# Antibody substitutions at a helical surface of cofilin

The antibody Fv covered a largely helical patch of Cofilin-1B, an actin-binding protein from Dictyostelium discoideum. On this surface, methionine and isoleucine side chains lay among lysines and small polar residues, bordered by strands, loops and the amino terminus.

Cofilin sequence: MSSGIALAPNCVSTFNDLKLGRKYGGIIYRISDDSKEIIVDSTLPAGCSFDEFTKCLPENECRYVVLDYQYKEEGAQKSKICFVAWCPDTANIKKKMMATSSKDSLRKACVGIQVEIQGTDASEVKDSCFYEKCTKI

Starting antibody: VH: EVQLVQSGAEVKKPGESLKISCKGSGYNFAEYAVGWVRQMPGKGLEWMGLIFPYFSDTEYSPSFQGQVTISADKSITTAYLQWSSLKASDTAMYYCARVIPGMSFALDSWGQGTLVTVSS VL: DIVMTQTPLSSPVTLGQPASISCRSSQSLLDNNGDYALSWLQQRPGQPPRLLIYEASNRFSGVPDRFSGSGAGTDFTLKISRVEAEDVGVYYCMQTYESPYTFGGGTKVEIK

Predicted structure:
């Protein structure tokens, strides 16, 4: 295998702040401009709306997202930690290949992900897509 | 270990169709693009294009756009190169190779090659 | 398309002596990572190509240390410090900086 893209020092600690500390509602990761690391791009506040999440997804660039997805099932409030691999169709194919090959290093470091979603356009990252995946367990 | 195993040699007539295969093993097939390289008899190497099976994305060299179809079936970890109507000028050795983004997209593993002979 | 020019076309070498192969690209191969998207491949007689060097200077796993790559910008060199009988074959440089990927014309190394 390859030399692999490293995780920036705060990738895992920021994830744990979301998972254990309930500090964030979501974390946006990206590959750094020099392609050497996965870095934290931005964070979403605890209790953020689904619309706030979708506004963070660029039209033609790849991102990884950890989202603390909140939903109601049969009247009960529930949540699941979702890992989203956002690779829109309009993103450059080389960047999509880089993002895909690097995904597992972040995914495995973020212990406790319950649901994984792959998004290539807005229809694949609608609220209903998350709800369906979260309730099929 | 990573392996790319190609289908056997083919002898064809002009106008016939052909689909040759490249089966990958020892790695997560869908997560790495497979490229195709042509080598005409006694000549050098020519890039034909690639498929990234994860998204079914293809990219063709302009010289081969519309001349061949590159595809993959993730369920059997196999990439394909196919012609709808072969020409004598398609006589060549065809290689598949795995593309590694972390090596600046170098081709780290190569198939053994498939010789295609097209003659009337 | 990026044109890759290799010299010499043929390199007859006495066993145990060095060989040097040059590759020139029509534009810089420095990518956004700060790496050169330049590979060297070896094709022994009757065999598929194999990767020797990636990113201009990194030796691929299992490749003997008598093979080394160097260069920057548009000028790259593959050196074999002491040619052995098994090194006979054709050597290609390849750029993966942009599509379509392109190869040099090849350099045949043979024992004289």

All structures and outcomes described here were computed, and experiments would be needed to confirm them. Antibody residues are labelled VH or VL and numbered sequentially along each chain, while residues without a chain label belong to cofilin. Each design was made from the running best, initially the starting antibody, and compared with it.

## VH Y32H

VH Tyr32, in CDR-H1, only grazed Met1 and Ser101 of cofilin. With histidine in its place, the design was about level by the score and was not retained. The histidine made no steady contact, suggesting that this side chain contributed little in the starting pose.

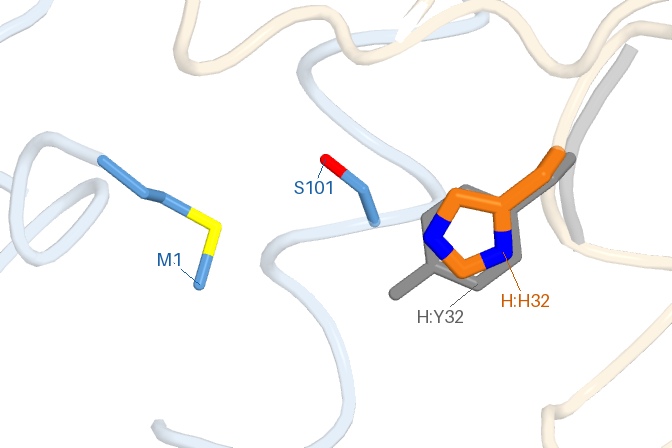
VH Y32H is shown near Met1 and Ser101, with the old side chain gray, the new one orange and cofilin residues blue. Throughout, dashed lines are the polar contacts of just the one model drawn; only those that persist from model to model count as bonds in the text.

## VL N33I

VL Asn33, in CDR-L1, lay against Ser35 and hydrogen-bonded to it, with a further backbone hydrogen bond to Lys36. The isoleucine design was inferior by the score and was set aside. Isoleucine rested against Asp34, Ser35 and Lys36 but formed neither bond. A branched hydrocarbon was probably a poor partner for this polar loop.

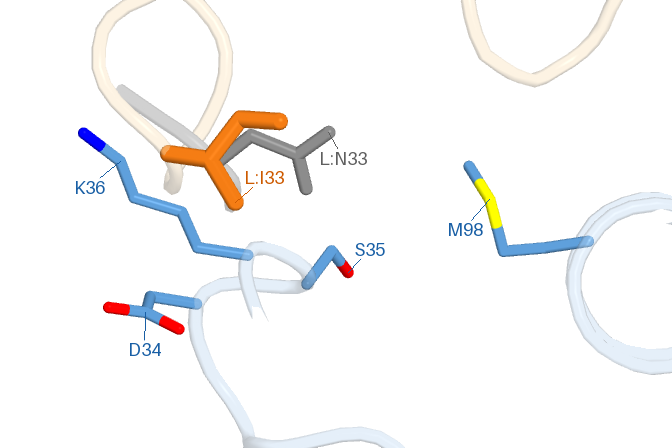
VL N33I is shown with cofilin Asp34, Ser35, Lys36 and Met98.

## VH D57V

VH Asp57, in CDR-H2, touched Ile93 and formed a salt bridge with Lys96. Substituting valine left the score essentially unchanged, so aspartate stayed. Valine kept the Ile93 contact without the bridge. Exposed ion pairs compete with water and often yield little net energy, which may explain the tolerance.

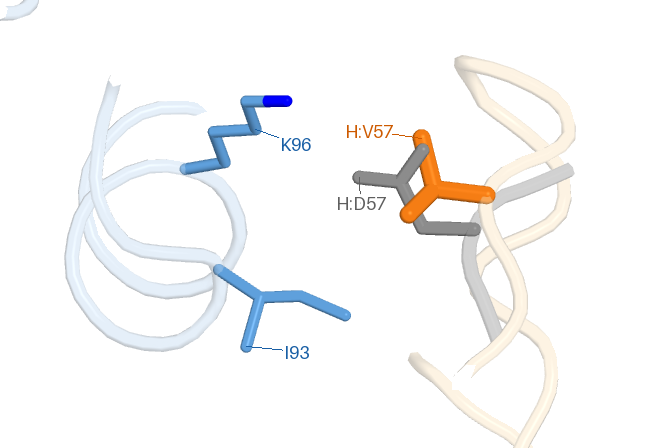
VH D57V appears beside cofilin Ile93 and Lys96.

## VH F55N

The ring of VH Phe55, also in CDR-H2, lay against Cys87, Lys96, Gln118 and Thr120. Asparagine proved comparable by the score and was not adopted. It only brushed Asp89 and Lys96, but new packing elsewhere, including VH Ala33 against Met97, may have offset the missing ring.

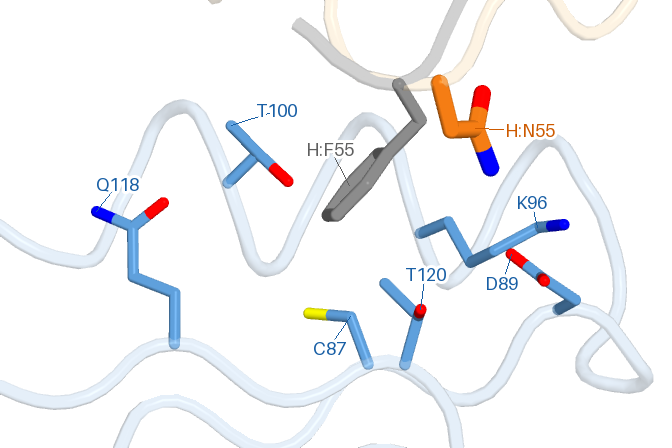
VH F55N is shown among cofilin Cys87, Asp89, Lys96, Gln118 and Thr120.

## VH F55H

Histidine next replaced the same phenylalanine beside Cys87, Lys96, Gln118 and Thr120. The score hardly moved, and the running best stood. Histidine preserved much of the packing and hydrogen-bonded to Asp89 and the Cys87 backbone. These bonds perhaps only repaid the cost of removing water from a polar ring.

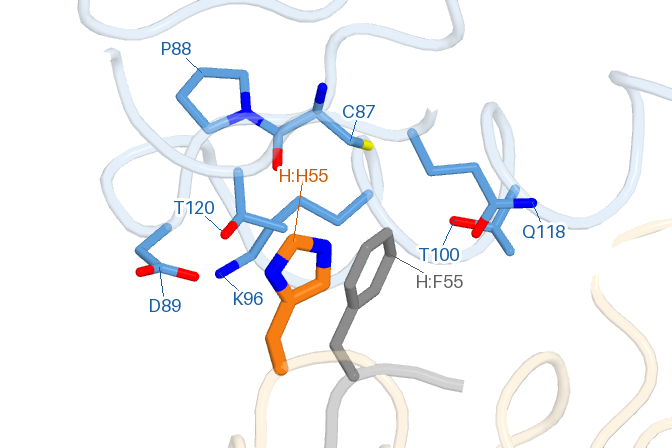
VH F55H is shown with cofilin Cys87, Asp89, Lys96 and Thr120.

## VL Y101W

VL Tyr101, in CDR-L3, made only glancing contact with Lys94. By the score, tryptophan was on a par with tyrosine, which remained in place. The larger ring found no steady partner on cofilin, so its extra surface apparently went unused in this setting.

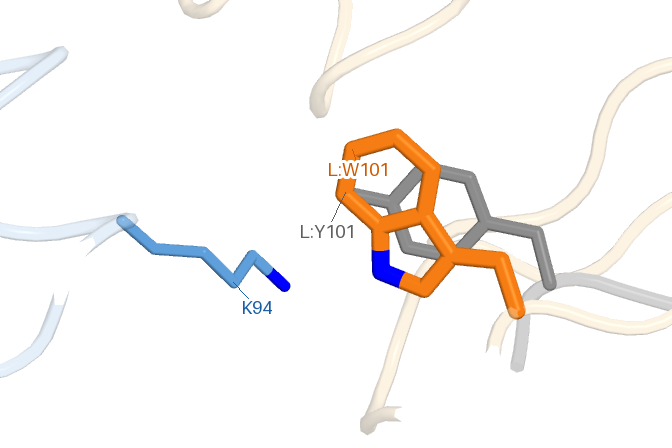
VL Y101W appears near cofilin Lys94.

## VH P101Y

VH Pro101, in CDR-H3, sat against Met97 and Met98. The tyrosine design scored about the same and was not carried forward. Tyrosine kept the Met98 contact and reached Ser3 and Ile5, while VH Ala33 and VH Leu50 took up contact with Met97. The packing seemed to have been redistributed without net gain.

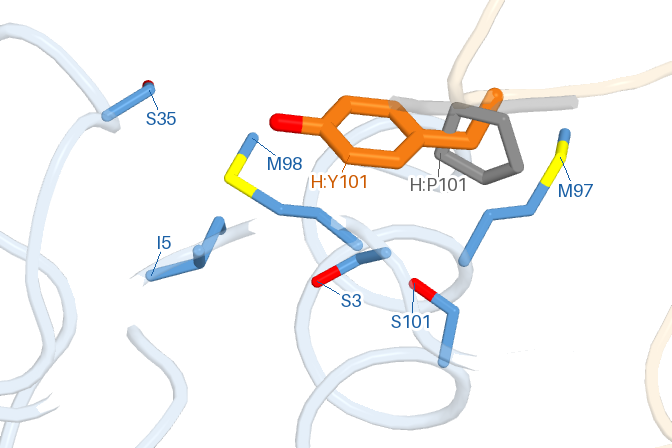
VH P101Y is shown with cofilin Ser3, Ile5, Met97 and Met98.

## VH Y54T

VH Tyr54, in CDR-H2, rested on Thr100 and Gln118 and hydrogen-bonded to Lys103 and Gln118. Threonine made no appreciable difference to the score, and tyrosine was kept. The shorter side chain scarcely reached Thr100, although new contacts elsewhere with Met1 and the Asp33 backbone may have compensated.

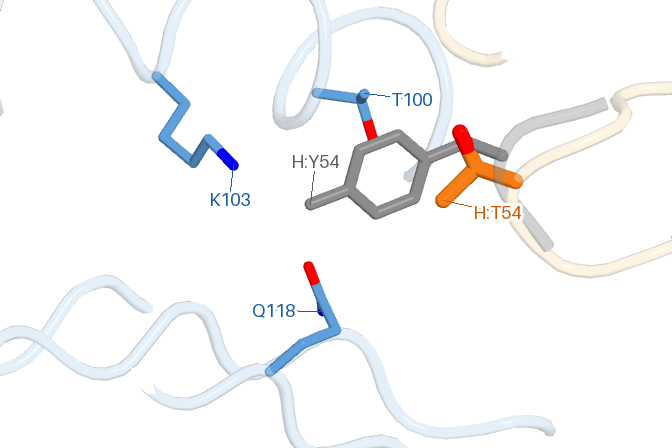
VH Y54T appears beside cofilin Thr100, Lys103 and Gln118.

## VH F52S + VH P101I + VH F105Q + VL N33Y

VH Phe52 contacted Lys96, Met97 and Thr100, while VH Pro101 and VH Phe105 both covered Met97 and Met98, the latter also reaching Lys94. VL Asn33 bonded to the Ser35 loop. Replacing them with serine, isoleucine, glutamine and tyrosine, respectively, gave a design far inferior by the score, and it was discarded.

The antibody could not be placed reliably on cofilin, so its new contacts were unknown. Loss of the aromatic cover over the methionines was a plausible cause, but no single substitution could be blamed.

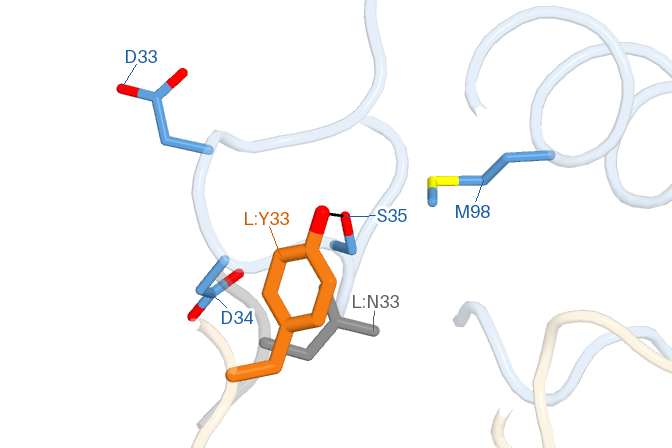
VL N33Y is shown with cofilin Asp33, Asp34, Ser35 and Met98.

## VH M103F

VH Met103, in CDR-H3, lay just within reach of Met1. Phenylalanine made the design far superior by the score, and it became the running best. The new residue formed a backbone hydrogen bond with Lys94, and VH Ala33 gained contact with Met97. These contacts did not readily explain so large a gain. The stiffer side chain may have favored a useful loop conformation.

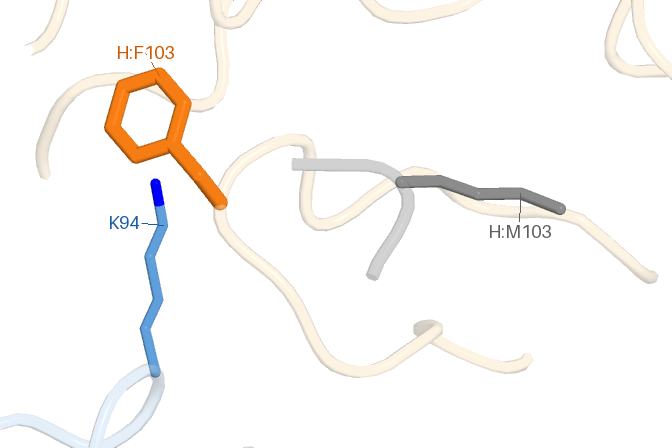
VH M103F is shown near cofilin Lys94, with the previous antibody superimposed on the new pose.

## VH Y54E

VH Tyr54 now touched Thr100 and hydrogen-bonded to Lys103. Glutamate at this position was inferior by the score and was rejected. It held no steady contact with cofilin. Since threonine had been tolerated, albeit in an earlier background, an unpaired negative charge was a likelier cause than loss of the ring alone.

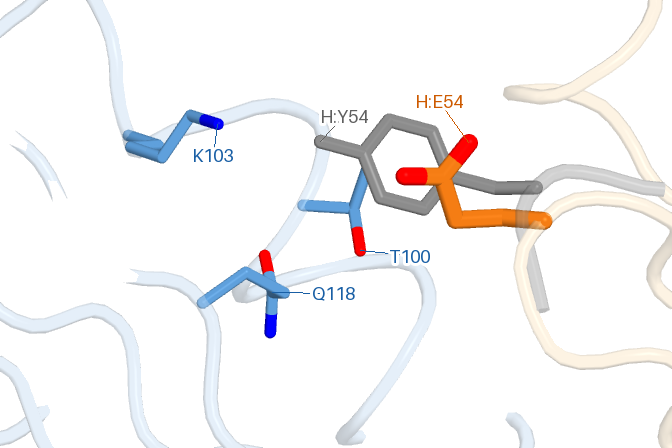
VH Y54E appears with cofilin Thr100, Lys103 and Gln118.

## VH Y32H + VH F103L + VL D35Y + VL Y97F

Before these substitutions, VH Tyr32 grazed Ser2 and Met97, and VH Phe103 made its backbone bond to Lys94. VL Asp35 had no steady partner, and VL Tyr97 brushed Lys94. By the score the combination was far inferior, leaving the running best unchanged.

VH His32 scarcely met Met1, and VH Leu103 lost the Lys94 bond. VL Tyr35 lay against Lys36, and VL Phe97 made a backbone bond to Lys94. Removal of VH Phe103 was a reasonable suspect given its earlier effect, although this design did not isolate it.

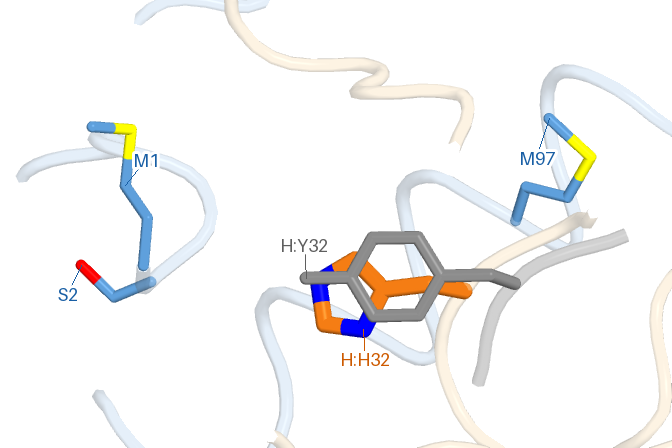
VH Y32H is shown with cofilin Met1, Ser2 and Met97.

## VH E31N + VH F52L + VL N33S + VL N58S

VH Glu31 lightly touched Met97, Thr100 and Ser101, and VH Phe52 covered Ile93, Lys96, Met97 and Thr100. VL Asn33 lay against Asp34 and bonded to its backbone, whereas VL Asn58, in CDR-L2, had no steady contact. The combined design was slightly superior by the score, and all four substitutions entered the running best.

The pose shifted. VH Asn31 made backbone hydrogen bonds with Thr100 and Ser101, and both it and VH Asn28 bonded to Asp104. VH Leu52 retained contact with Lys96, Met97 and Thr100, VL Ser33 made a backbone bond to Lys36, and VL Ser58 remained unengaged. The closer fit of CDR-H1 may have helped, but the credit belonged to the set.

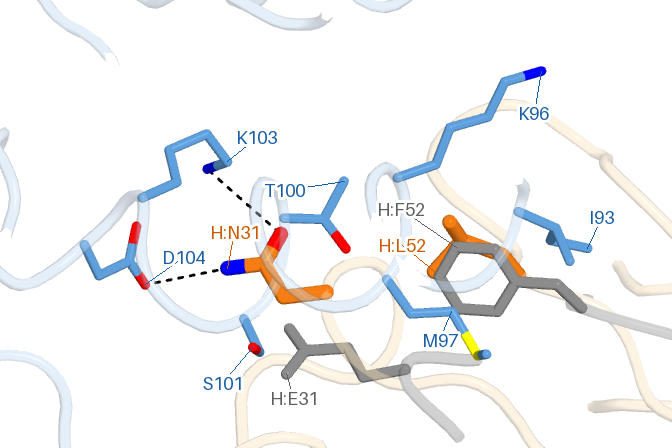
VH F52L + VH E31N are shown along cofilin Ile93, Lys96, Met97, Thr100, Ser101 and Asp104.

## VH N31E

VH Asn31, bonded to Thr100, Ser101 and Asp104, was returned to glutamate. The two designs were roughly equal by the score, and asparagine stayed. Glutamate preserved the backbone bonds and formed a salt bridge with Lys103, but it also lay near the negative Asp104. Attraction and repulsion may have cancelled.

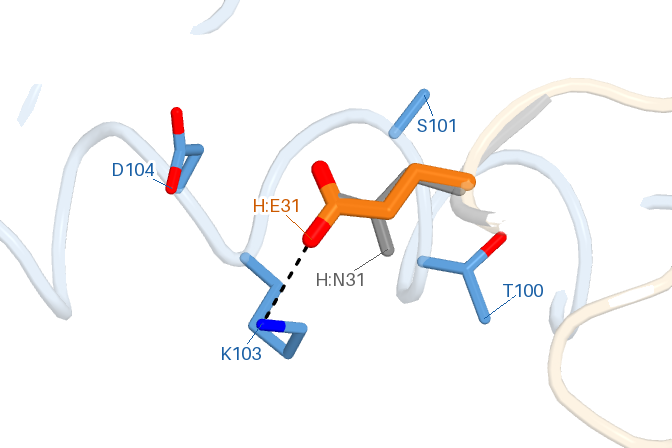
VH N31E appears beside cofilin Thr100, Ser101, Lys103 and Asp104.

## VH N28T

VH Asn28, in CDR-H1, hydrogen-bonded to Asp104. Threonine produced a design far inferior by the score, which was dropped. The new residue made no steady contact, the pose shifted, and VH Asn31 lost its bonds to Thr100, Ser101 and Asp104. VH Asn28 probably helped to position the whole loop, since its Asp104 bond had disappeared in the preceding design without penalty.

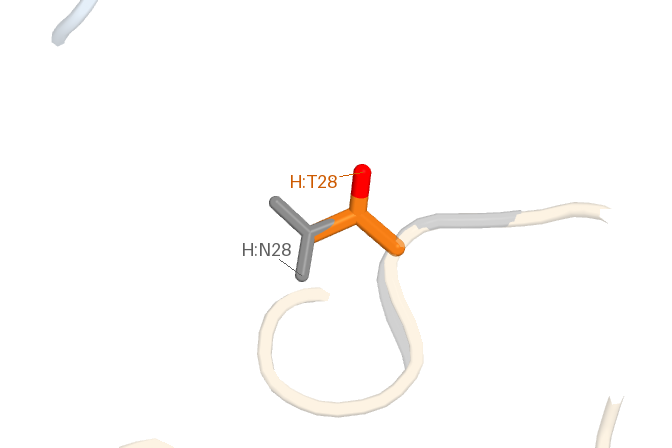
VH N28T is shown with the previous antibody superimposed on the new pose and no cofilin residue near enough to draw.

## VL Y101W with the retained substitutions

VL Tyr101 now skimmed both Lys94 and Met97. Tryptophan was slightly superior by the score and joined the running best. Its larger ring packed against both residues, with no contact changes elsewhere. The same substitution had earlier been neutral, so the intervening changes had probably brought this surface within reach.

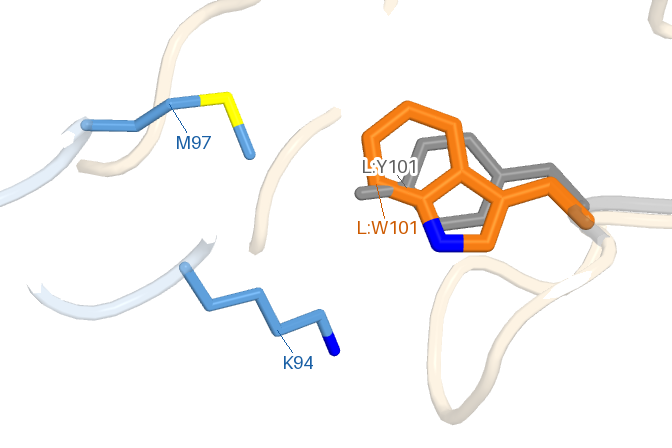
VL Y101W is shown with cofilin Lys94 and Met97.

## VH G102S

VH Gly102, in CDR-H3, made marginal contact with Ser2 and Ser3. Serine gave a similar score and was not retained. It lay against Ser3 and hydrogen-bonded to the backbone of both residues. Bonds to an exposed and presumably mobile chain end may have offered little advantage over bonds to water.

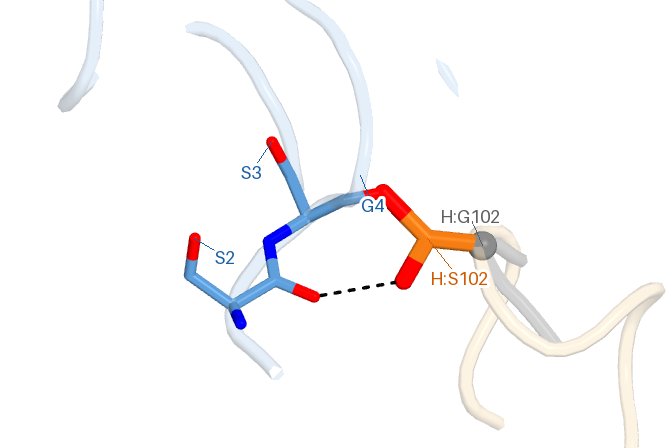
VH G102S appears beside cofilin Ser2, Ser3 and Gly4.

## VH F55D

At this stage VH Phe55 rested on Ala85, Cys87, Thr100 and Thr120. Aspartate yielded a slightly superior design by the score, which became the running best. It formed a salt bridge with Lys96 despite the nearby negative Asp89, and VH Tyr54 took over contact with Cys87. The charge may have supplied what asparagine and histidine had not, although those were tested in a different background.

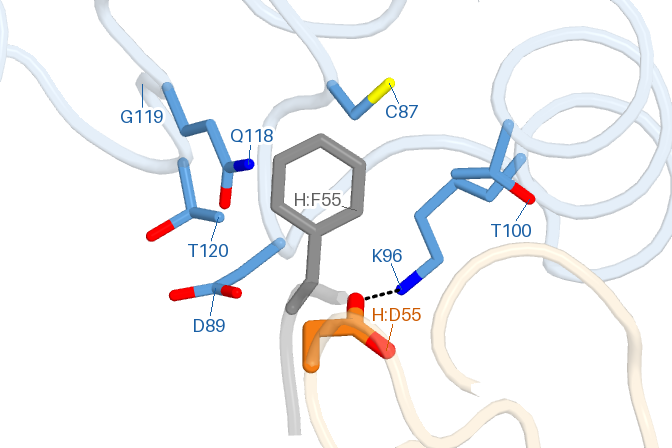
VH F55D is shown among cofilin Cys87, Asp89, Lys96, Thr100 and Thr120.

## VH N31E in the VH Asp55 background

VH Asn31 still touched Thr100 and made backbone bonds with Thr100 and Ser101, but no longer bonded to Asp104. Glutamate was inferior by the score, so asparagine was kept. As before, glutamate preserved the backbone bonds and paired with Lys103 close to Asp104, while VH Tyr32 lost its bond to the Ser101 backbone. That loss, or the added negative charge of VH Asp55, may have tipped a previously even balance.

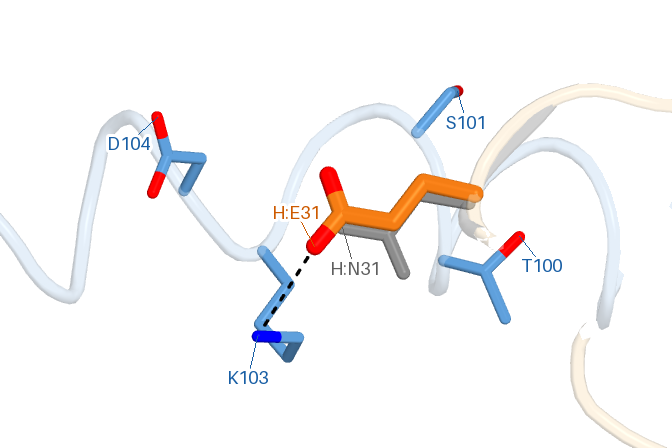
VH N31E is shown with cofilin Thr100, Ser101, Lys103 and Asp104.

## The final design and the preferences of the surface

The best design overall carried VH E31N + F52L + F55D + M103F and VL N33S + N58S + Y101W. It was far superior to the start by the score, and its interface was predicted with confidence.

Final antibody: VH: EVQLVQSGAEVKKPGESLKISCKGSGYNFANYAVGWVRQMPGKGLEWMGLILPYDSDTEYSPSFQGQVTISADKSITTAYLQWSSLKASDTAMYYCARVIPGFSFALDSWGQGTLVTVSS VL: DIVMTQTPLSSPVTLGQPASISCRSSQSLLDNSGDYALSWLQQRPGQPPRLLIYEASSRFSGVPDRFSGSGAGTDFTLKISRVEAEDVGVYYCMQTYESPWTFGGGTKVEIK

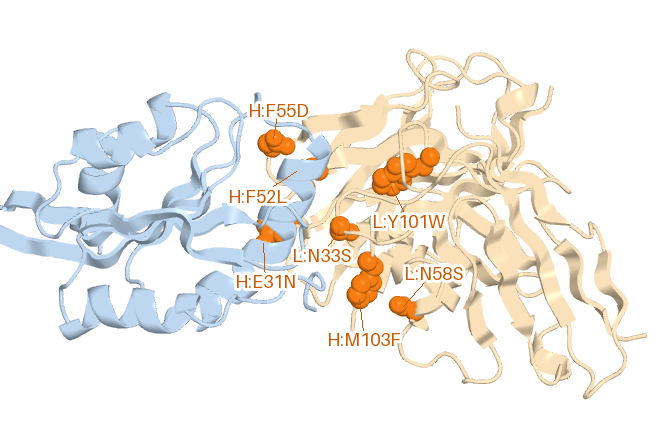
The final complex is shown with cofilin pale blue, the antibody pale orange and the side chains that differ from the start as orange spheres.

The predictions favored a nonpolar cover over Met97 and Met98, supplied by VH Pro101 and VH Phe105, with VH Ala33, VH Leu50, VH Leu52 and VH Val99 around Met97. Phenylalanine at VH 103 gave the largest gain, perhaps indirectly, since it held no steady contact in the final model. Tryptophan at VL 101 added a small benefit that depended on the background.

Around this center, the predictions favored well-placed polar groups. Asparagines at VH 28 and VH 31 met Asp104, Thr100 and Ser101, and aspartates at VH 55 and VH 57 paired with Lys96, although valine had been tolerated at VH 57. VH Tyr54 covered Cys87, Thr100 and Gln118, the small VL Ser33 lay beside Lys36, and VL Thr96 and VL Tyr97 made backbone bonds to Lys94.

The predictions disfavored threonine at VH 28, isoleucine at VL 33, glutamate at VH 54 and, in the final background, glutamate at VH 31. They also weighed heavily against the combinations that removed VH Phe103 or placed polar side chains at both VH 52 and VH 105, over the methionine patch.